# Mutating a nanobody against a DUF6673 protein

The target was a DUF6673 domain-containing protein from Eubacteriales.

Target sequence: MLKIREYEFDFDISAPGDLEKYLHSCEVMAEKEKLAPKMPTDVQDPQYMQDYYKWLSAYCKILTDWIDDVLGDGACNKLLGPKTSLSGLMNVYDDISEAATAQGNAIGQHIRKYMPNRATRRKVKVQK

Starting nanobody, numbered sequentially rather than by an antibody scheme: EVQLVESGGGLVQAGGSLRLSCVASGINVRNHGLAWYRQPPGNERDWVATIFSRFTQYADSVKGRFTVSRDNAKNTLYLQMNSLEPEDTATYYCWDMFSFIWGQGTLVTVSS

Predicted structure:
């Protein structure tokens, strides 16, 4: 079980199906980010606010989709409600990533106890 | 109220290094998009670097020399500036993309 805020989700990084789903969801998000509008950089550009809106809208959807892909349909709405903000979505993204990393680190420490030689030891690290 | 306070500016010789800090209050740097801008004397404010989520972006003029980072526990944004050139002389500003708040700036002078 993965606890995010006050909710628990049926997710275990040591379960092969959940690990595959997590890694696949991260790949899908990276592909969506490549196609998303670029983050605007020049605040003095007359188009800055229009480009900011396009970027903001695209990233909110990318994060919402990722949360639902990892934790299951409706997870983002359960955690944040129907109105979302990029800062809230990023906070949930960080919480999921940290919790999944914590599960992976515990497993990596367990594996090192069973495999004491240096060539087989490694930390399990879940990418954000 | 969102407040951003820069520090760490000063006089440095060309080729030197300097680290700027931007301490935030009223927001968490963890879940905001934050940027450094600079205003050379007599010029417009130019974008330098942005950090958002796991992504960093840099202006071409500073790539490989400057590194933006943050410390969530200290609620602080950093700009590590290496291999400084006289053209890097400017007032450096911290910017929050979500609140549209600027810091007051910190002056960096690079002498030849």
């Amino acid at each position: 079980m993965l606890k995010i805020r006050e909710y628990e989700f049926d997710f275990d990084i040591s379960a092969p199906g959940d690990l595959e789903k997590y890694l696949h969801s991260c790949e899908v998000m990276a592909e969506k980010e490549k196609l998303a509008p670029k983050m605007p950089t020049d605040v003095q550009d007359p188009q800055y606010m229009q480009d900011y809106y396009k970027w903001l809208s695209a990233y909110c959807k990318i994060l919402t989709d990722w949360i639902d892909d990892v934790l299951g349909d409706g997870a983002c709405n359960k955690l944040l409600g129907p109105k979302t903000s990029l800062s809230g979505l990023m906070n949930v993204y960080d919480d999921i990533s940290e919790a999944a990393t914590a599960q992976g680190n515990a497993i990596g420490q367990h594996i090192r106890k069973y495999m004491p030689n240096r060539a087989t030891r490694r930390k399990v690290k879940v990418q954000k | 109220e969102v407040q951003l306070v820069e520090s760490g500016g000063g006089l440095v010789q060309a080729g030197g290094s300097l680290r700027l800090s931007c301490v935030a209050s009223g927001i968490n740097v963890r879940n905001h998009g934050l940027a450094w801008y600079r205003q050379p004397p007599g010029n417009e404010r130019d974008w330098v670097a942005t950090i958002f989520s796991r992504f960093t972006q840099y202006a071409d003029s500073v790539k490989g020399r400057f590194t933006v980072s943050r410390d969530n526990a200290k609620n602080t944004l950093y700009l590590q500036m290496n291999s400084l050139e006289p053209e890097d002389t400017a007032t450096y500003y911290c910017w929050d993309m979500f609140s549209f708040i600027w810091g007051q700036g910190t002056l960096v002078t690079v002498s030849s």

All structures and mutation effects described here were computed, and none was measured in an experiment.

1. Judged against the starting design, N31G conferred improved predicted binding. In the binder's CDR1 loop, Asn31 had rested against Ser87 on a target helix, whereas glycine hydrogen-bonded to that serine through its backbone. Removing the side chain may have let the loop settle more comfortably. Some packing was lost elsewhere, but CDR2 gained contacts with the target's Met29, Met90 and Tyr93. This candidate became the running best.

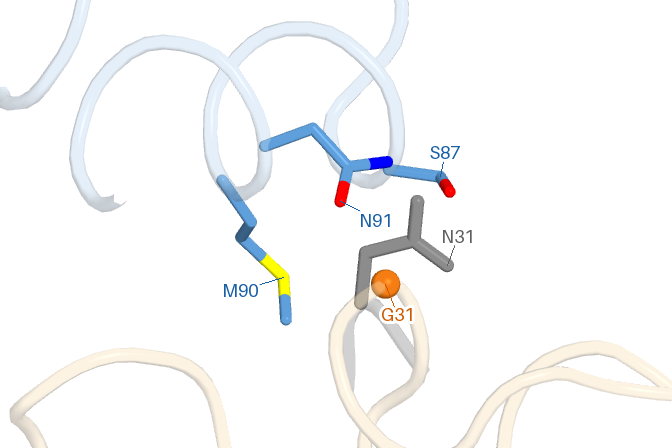
N31G beside target Ser87, Met90 and Asn91, with the old side chain in gray, the new residue in orange and the target's residues in blue. In every panel, a dashed line is a polar contact in that particular model; the text counts only contacts that most of the models share.

2. The R30E variant showed greatly reduced predicted binding. In the running best, Arg30 of CDR1 formed salt bridges with the target's Asp94, Asp95 and Glu98 and a hydrogen bond with its Asn91. With glutamate there, the binder could not be placed reliably, probably because a negative charge now faced an acidic stretch of helix. Arginine stayed.

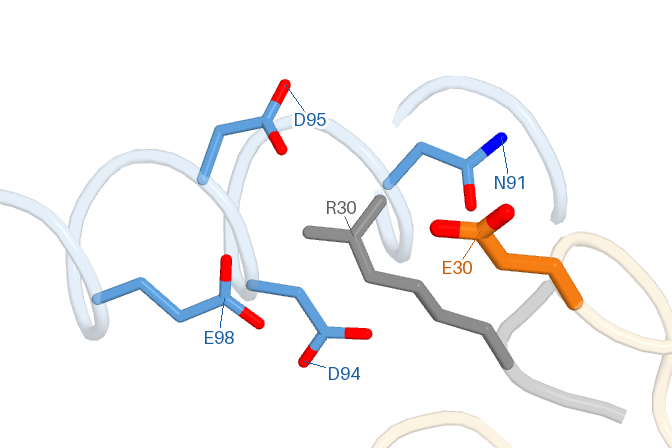
R30E with target residues Asn91, Asp94, Asp95 and Glu98.

3. The R30N variant was predicted to bind worse than the running best and was set aside. Asparagine only grazed the target's Met90, Asn91 and Asp94. Short and neutral, it could not replace arginine's salt bridges, which suggested that merely avoiding repulsion at this acidic patch was not enough.

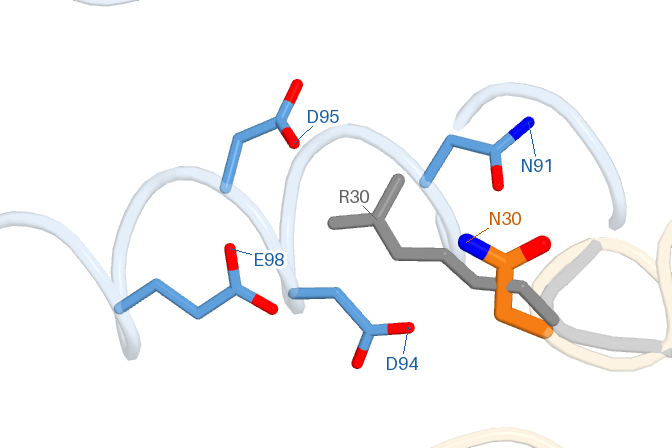
R30N shown with the target's Asn91, Asp94, Asp95 and Glu98.

4. Modelled in complex with the target, the S53G variant seemed no different as a binder. Ser53 in CDR2 had leaned on the target's Met90, and glycine kept only a trace of that contact. The serine side chain apparently contributed little, and the running best was unchanged.

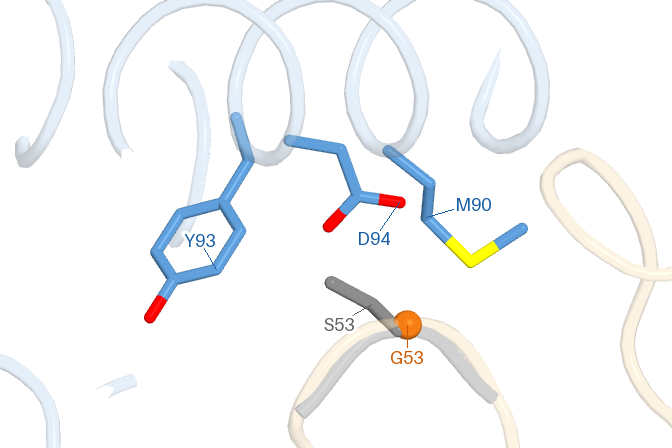
S53G near target residues Met90, Tyr93 and Asp94.

5. The complex bearing S53T was predicted to be about as tight as that of the running best. Threonine preserved serine's contact with target Met90 and added a hydrogen bond to target Asp94, while the binder's Phe55 lost touch with target Leu63. A new hydrogen bond often brings little because both partners must give up water, which may have applied here. Serine was retained.

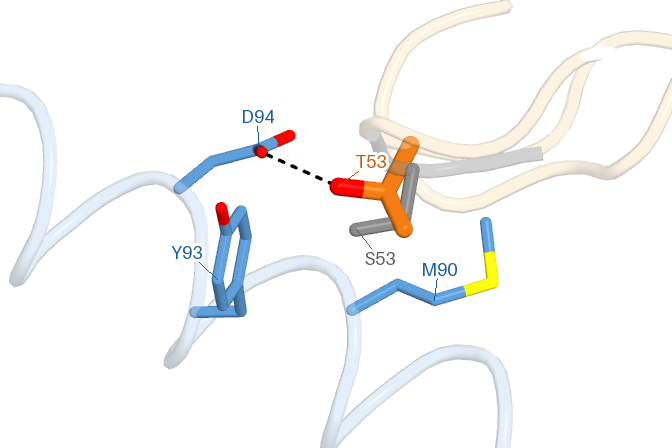
S53T alongside the target's Met90, Tyr93 and Asp94.

6. Relative to the running best, M97R sharply diminished predicted binding. Met97 in CDR3 had nestled against the target's Met39 and Trp55, with its backbone hydrogen-bonded to target Tyr52. No dependable arrangement of the complex emerged with arginine. A likely reason was the cost of burying a larger, charged group among hydrophobic side chains, and the mutation was dropped.

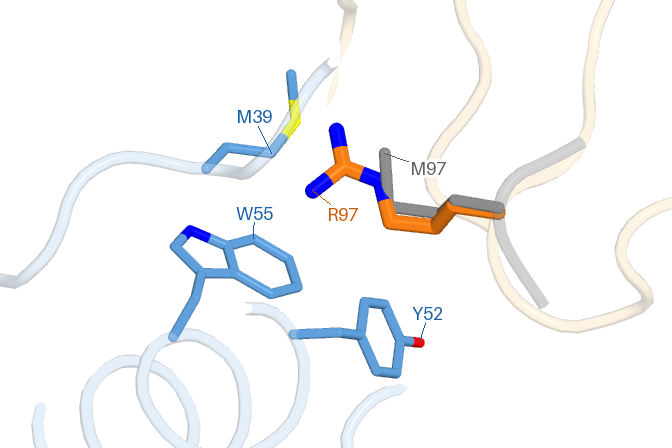
M97R with target residues Met39, Tyr52 and Trp55.

7. The F55T variant showed essentially unchanged predicted binding. Phe55 in CDR2 had spread across the target's Met29, Glu33, Tyr59 and Leu63, whereas threonine found no lasting partner. Meanwhile, the binder's framework residues Tyr37 and Glu44 picked up contacts with target Val43 and Gln44, respectively. Either those compensated or the ring was worth less than its footprint implied. The candidate was not adopted.

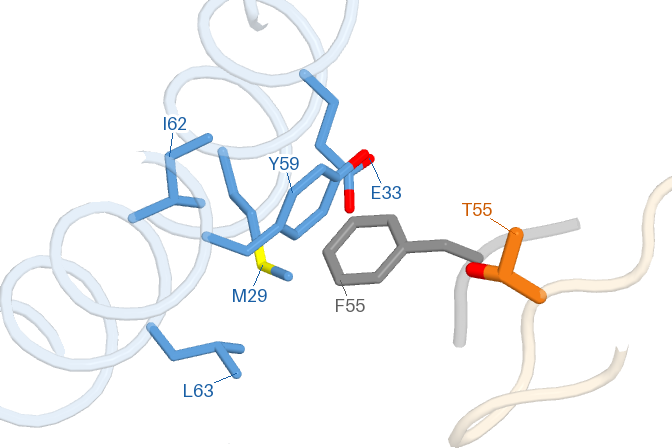
F55T with the target's Met29, Glu33, Tyr59, Ile62 and Leu63.

8. The F55I variant was predicted to bind the target better. Of phenylalanine's target partners, isoleucine kept only Tyr59. Elsewhere, binder Tyr37 gained packing against target Val43, as did binder Phe98 against target Trp55, although the binder's salt bridges to target Asp94 disappeared. A compact hydrophobic side chain may have let the rest of the interface seat better while holding a contact that threonine could not. F55I joined N31G in the running best.

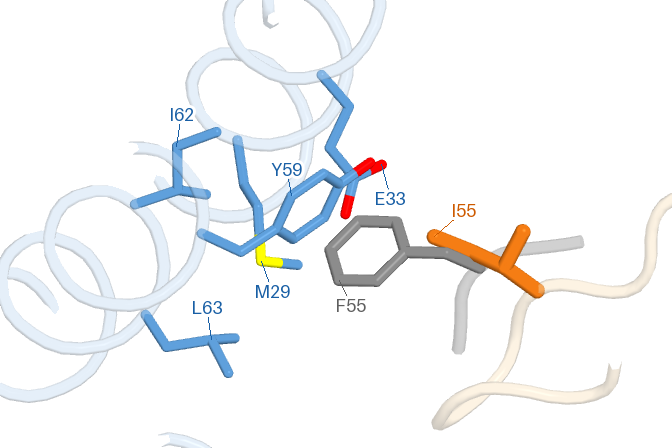
F55I with target residues Met29, Glu33, Tyr59, Ile62 and Leu63.

9. With S99T, the modelled complex was likely no tighter or looser than with the running best. Neither serine nor threonine at this CDR3 position made a persistent contact with the target, so the extra methyl group presumably had nothing to act on. The mutation was not carried forward.

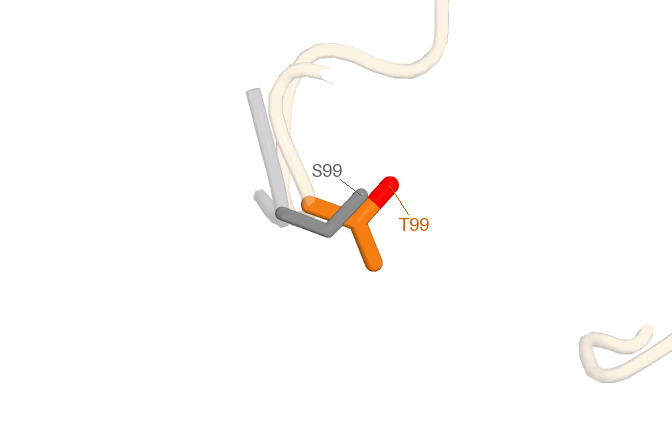
S99T, with no target residue near enough to be drawn.

10. Compared with the running best, R30L conferred much weaker predicted binding and was discarded. Binder Arg30 had still been pairing with the target's Asp95 and Glu98, but leucine engaged nothing consistently. The hydrogen bond from binder Gly31 to target Ser87 also went, as did the packing of binder Arg54 against target Tyr93. Hydrophobic bulk seemed no substitute for a positive charge, which may also have held CDR1 in place.

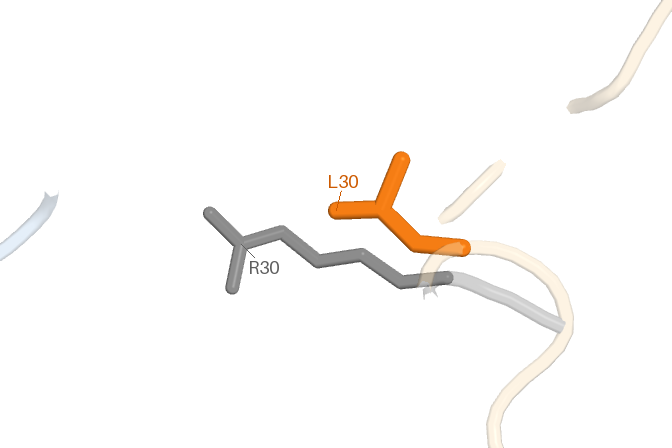
R30L, with the old binder overlaid on the new pose and no target residue close enough to draw.

11. The S53R variant showed reduced predicted binding. Like serine, arginine touched target Met90, and it added a salt bridge to target Glu33 and hydrogen bonds to target Tyr59 and Tyr93. However, binder Gly31 lost its bond to target Ser87, binder Arg30 switched from target Asp95 to Asp94, and binder Tyr37 no longer packed against target Thr41. Making room for the long side chain may have cost more than its new contacts repaid, so serine remained.

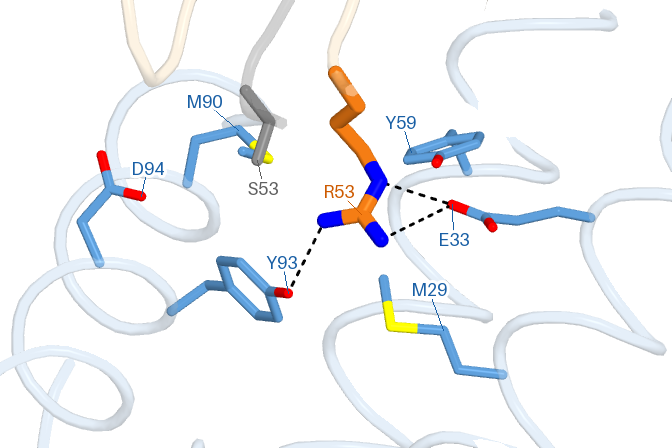
S53R among the target's Met29, Glu33, Tyr59, Met90, Tyr93 and Asp94.

12. The I55P variant was predicted to bind far worse and was not kept. Proline gave up isoleucine's contact with target Tyr59, and its CDR2 neighbours suffered too: Ser53 left target Met90, and Arg54 lost its salt bridge to target Glu33. Since threonine had been tolerated here without a stable contact, proline's constrained backbone was the likelier culprit, perhaps by distorting the loop.

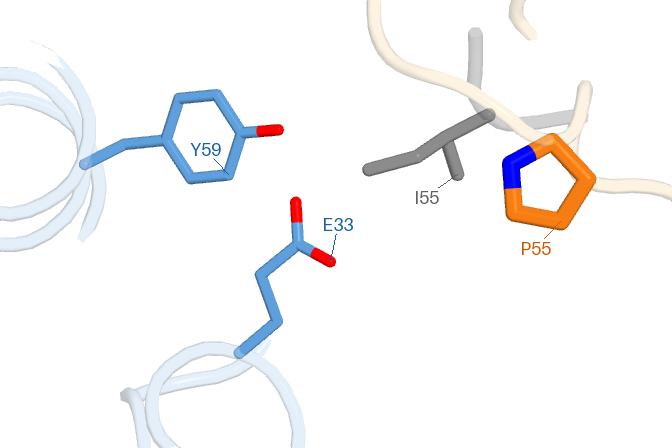
I55P with target residues Glu33 and Tyr59.

13. In the modelled complex, the T50S variant appeared about as strong a binder as the running best. Serine at this CDR2 position lay against target Met39 just as threonine had, suggesting that the methyl group was dispensable. Binder Arg30 regained a salt bridge to target Asp94 and binder Ile55 reached target Glu33, with no clear benefit. Threonine stayed.

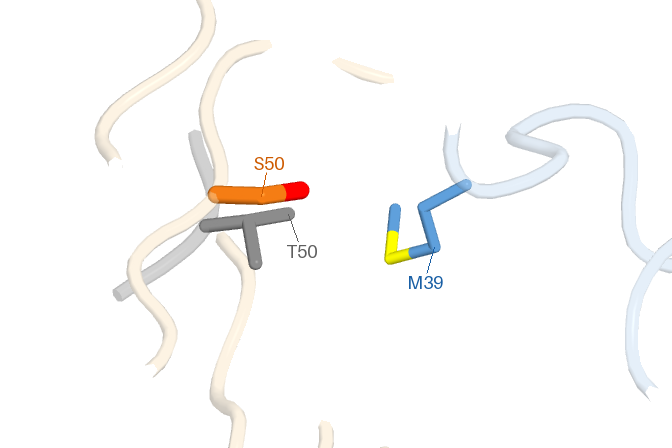
T50S next to the target's Met39.

14. The complex with M97P was predicted to be far looser than with the running best. Proline kept methionine's contact with target Met39 and the backbone hydrogen bond to target Tyr52, but did not reach target Trp55. The binder's Gly31 and Phe98 also lost their hold on target Ser87. Both the shorter reach and a stiffer CDR3 could have contributed, and methionine was retained.

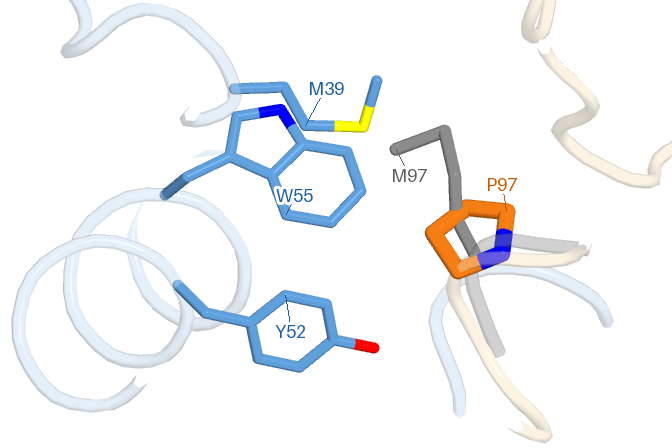
M97P with the target's Met39, Tyr52 and Trp55.

15. Judged against the running best, F100V greatly diminished computed binding and was dropped. Phe100 in CDR3 had sat against the target's Met49 and Tyr52, and valine held on to neither. Nearby, binder Met97 lost its hydrogen bond to target Tyr52, and binder Phe98 came away from target Trp55. Being hydrophobic was apparently insufficient without the ring's reach and broad face.

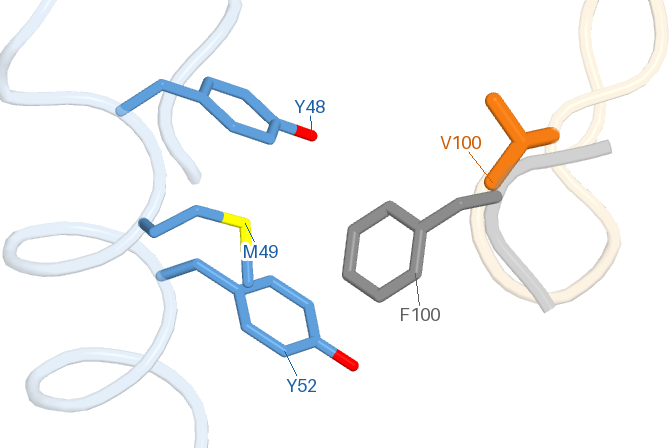
F100V with target residues Tyr48, Met49 and Tyr52.

16. The R30N variant, this time built on N31G/F55I, showed much reduced predicted binding. Asparagine hydrogen-bonded to target Asp94, but arginine's salt bridges to target Asp95 and Glu98 were gone, along with the bond between binder Gly31 and target Ser87. As before, a neutral polar group seemed a poor exchange for a charged one, and the running best stood.

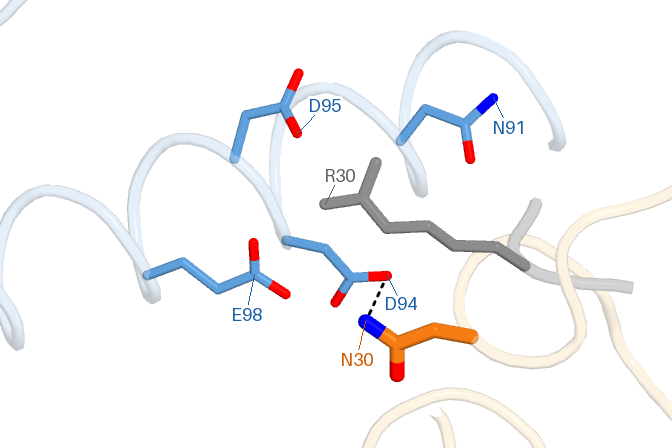
R30N in the N31G/F55I binder, with target Asn91, Asp94, Asp95 and Glu98.

17. The F100R variant was predicted to bind much worse and was set aside. Arginine merely brushed the target's Tyr48 and Met49, where phenylalanine had packed against Met49 and Tyr52. As with valine, binder Met97 lost its bond to target Tyr52 and binder Phe98 parted from target Trp55. A salt bridge from binder Arg70 to target Asp94 did not make up the difference. Length apparently could not stand in for a nonpolar ring.

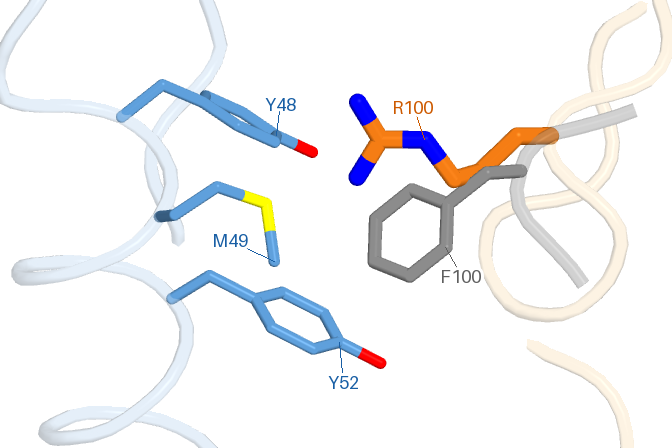
F100R with the target's Tyr48, Met49 and Tyr52.

The best design overall was N31G/F55I. It was predicted to bind far better than the starting nanobody, although confidence in its modelled interface was only moderate.

Final sequence: EVQLVESGGGLVQAGGSLRLSCVASGINVRGHGLAWYRQPPGNERDWVATIFSRITQYADSVKGRFTVSRDNAKNTLYLQMNSLEPEDTATYYCWDMFSFIWGQGTLVTVSS

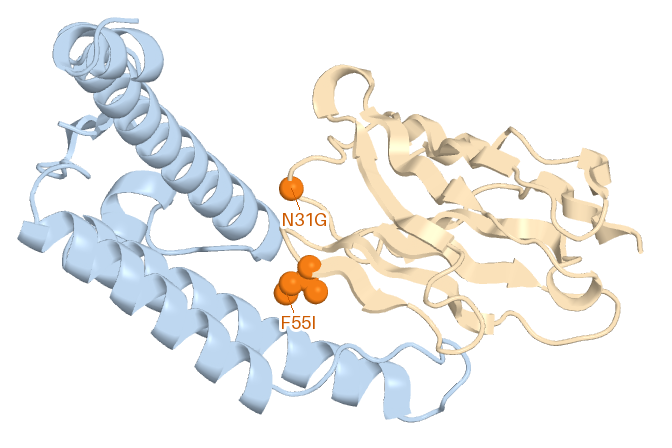
The whole final complex, with the target in pale blue, the binder in pale orange and the N31G/F55I positions as orange spheres.

For this target, the predictions favored a binder that paired hydrophobic packing with a well-placed positive charge. Binder Arg30 faced the target's acidic Asp95 and Glu98, flexible Met97 fitted against target Met39 and Trp55, and aromatic Phe100 covered target Met49 and Tyr52. Every replacement tried at those positions weakened predicted binding. The binder's Phe52 and Phe98 also lay against target Trp55, Leu86 and Met90, its Arg54 paired with target Glu33, and its framework aromatics met the target loop from Met39 to Val43, though none of these was tested by mutation.

The predicted gains came from smaller residues in the binder: glycine at 31, with its backbone bond to target Ser87, and a compact hydrophobic isoleucine at 55, against target Tyr59. Positions 50, 53 and 99 tolerated swaps among small residues without benefit. The predictions argued against removing or reversing the charge at 30, giving up the ring at 100, placing arginine at 53 or 97, and putting proline at 55 or 97.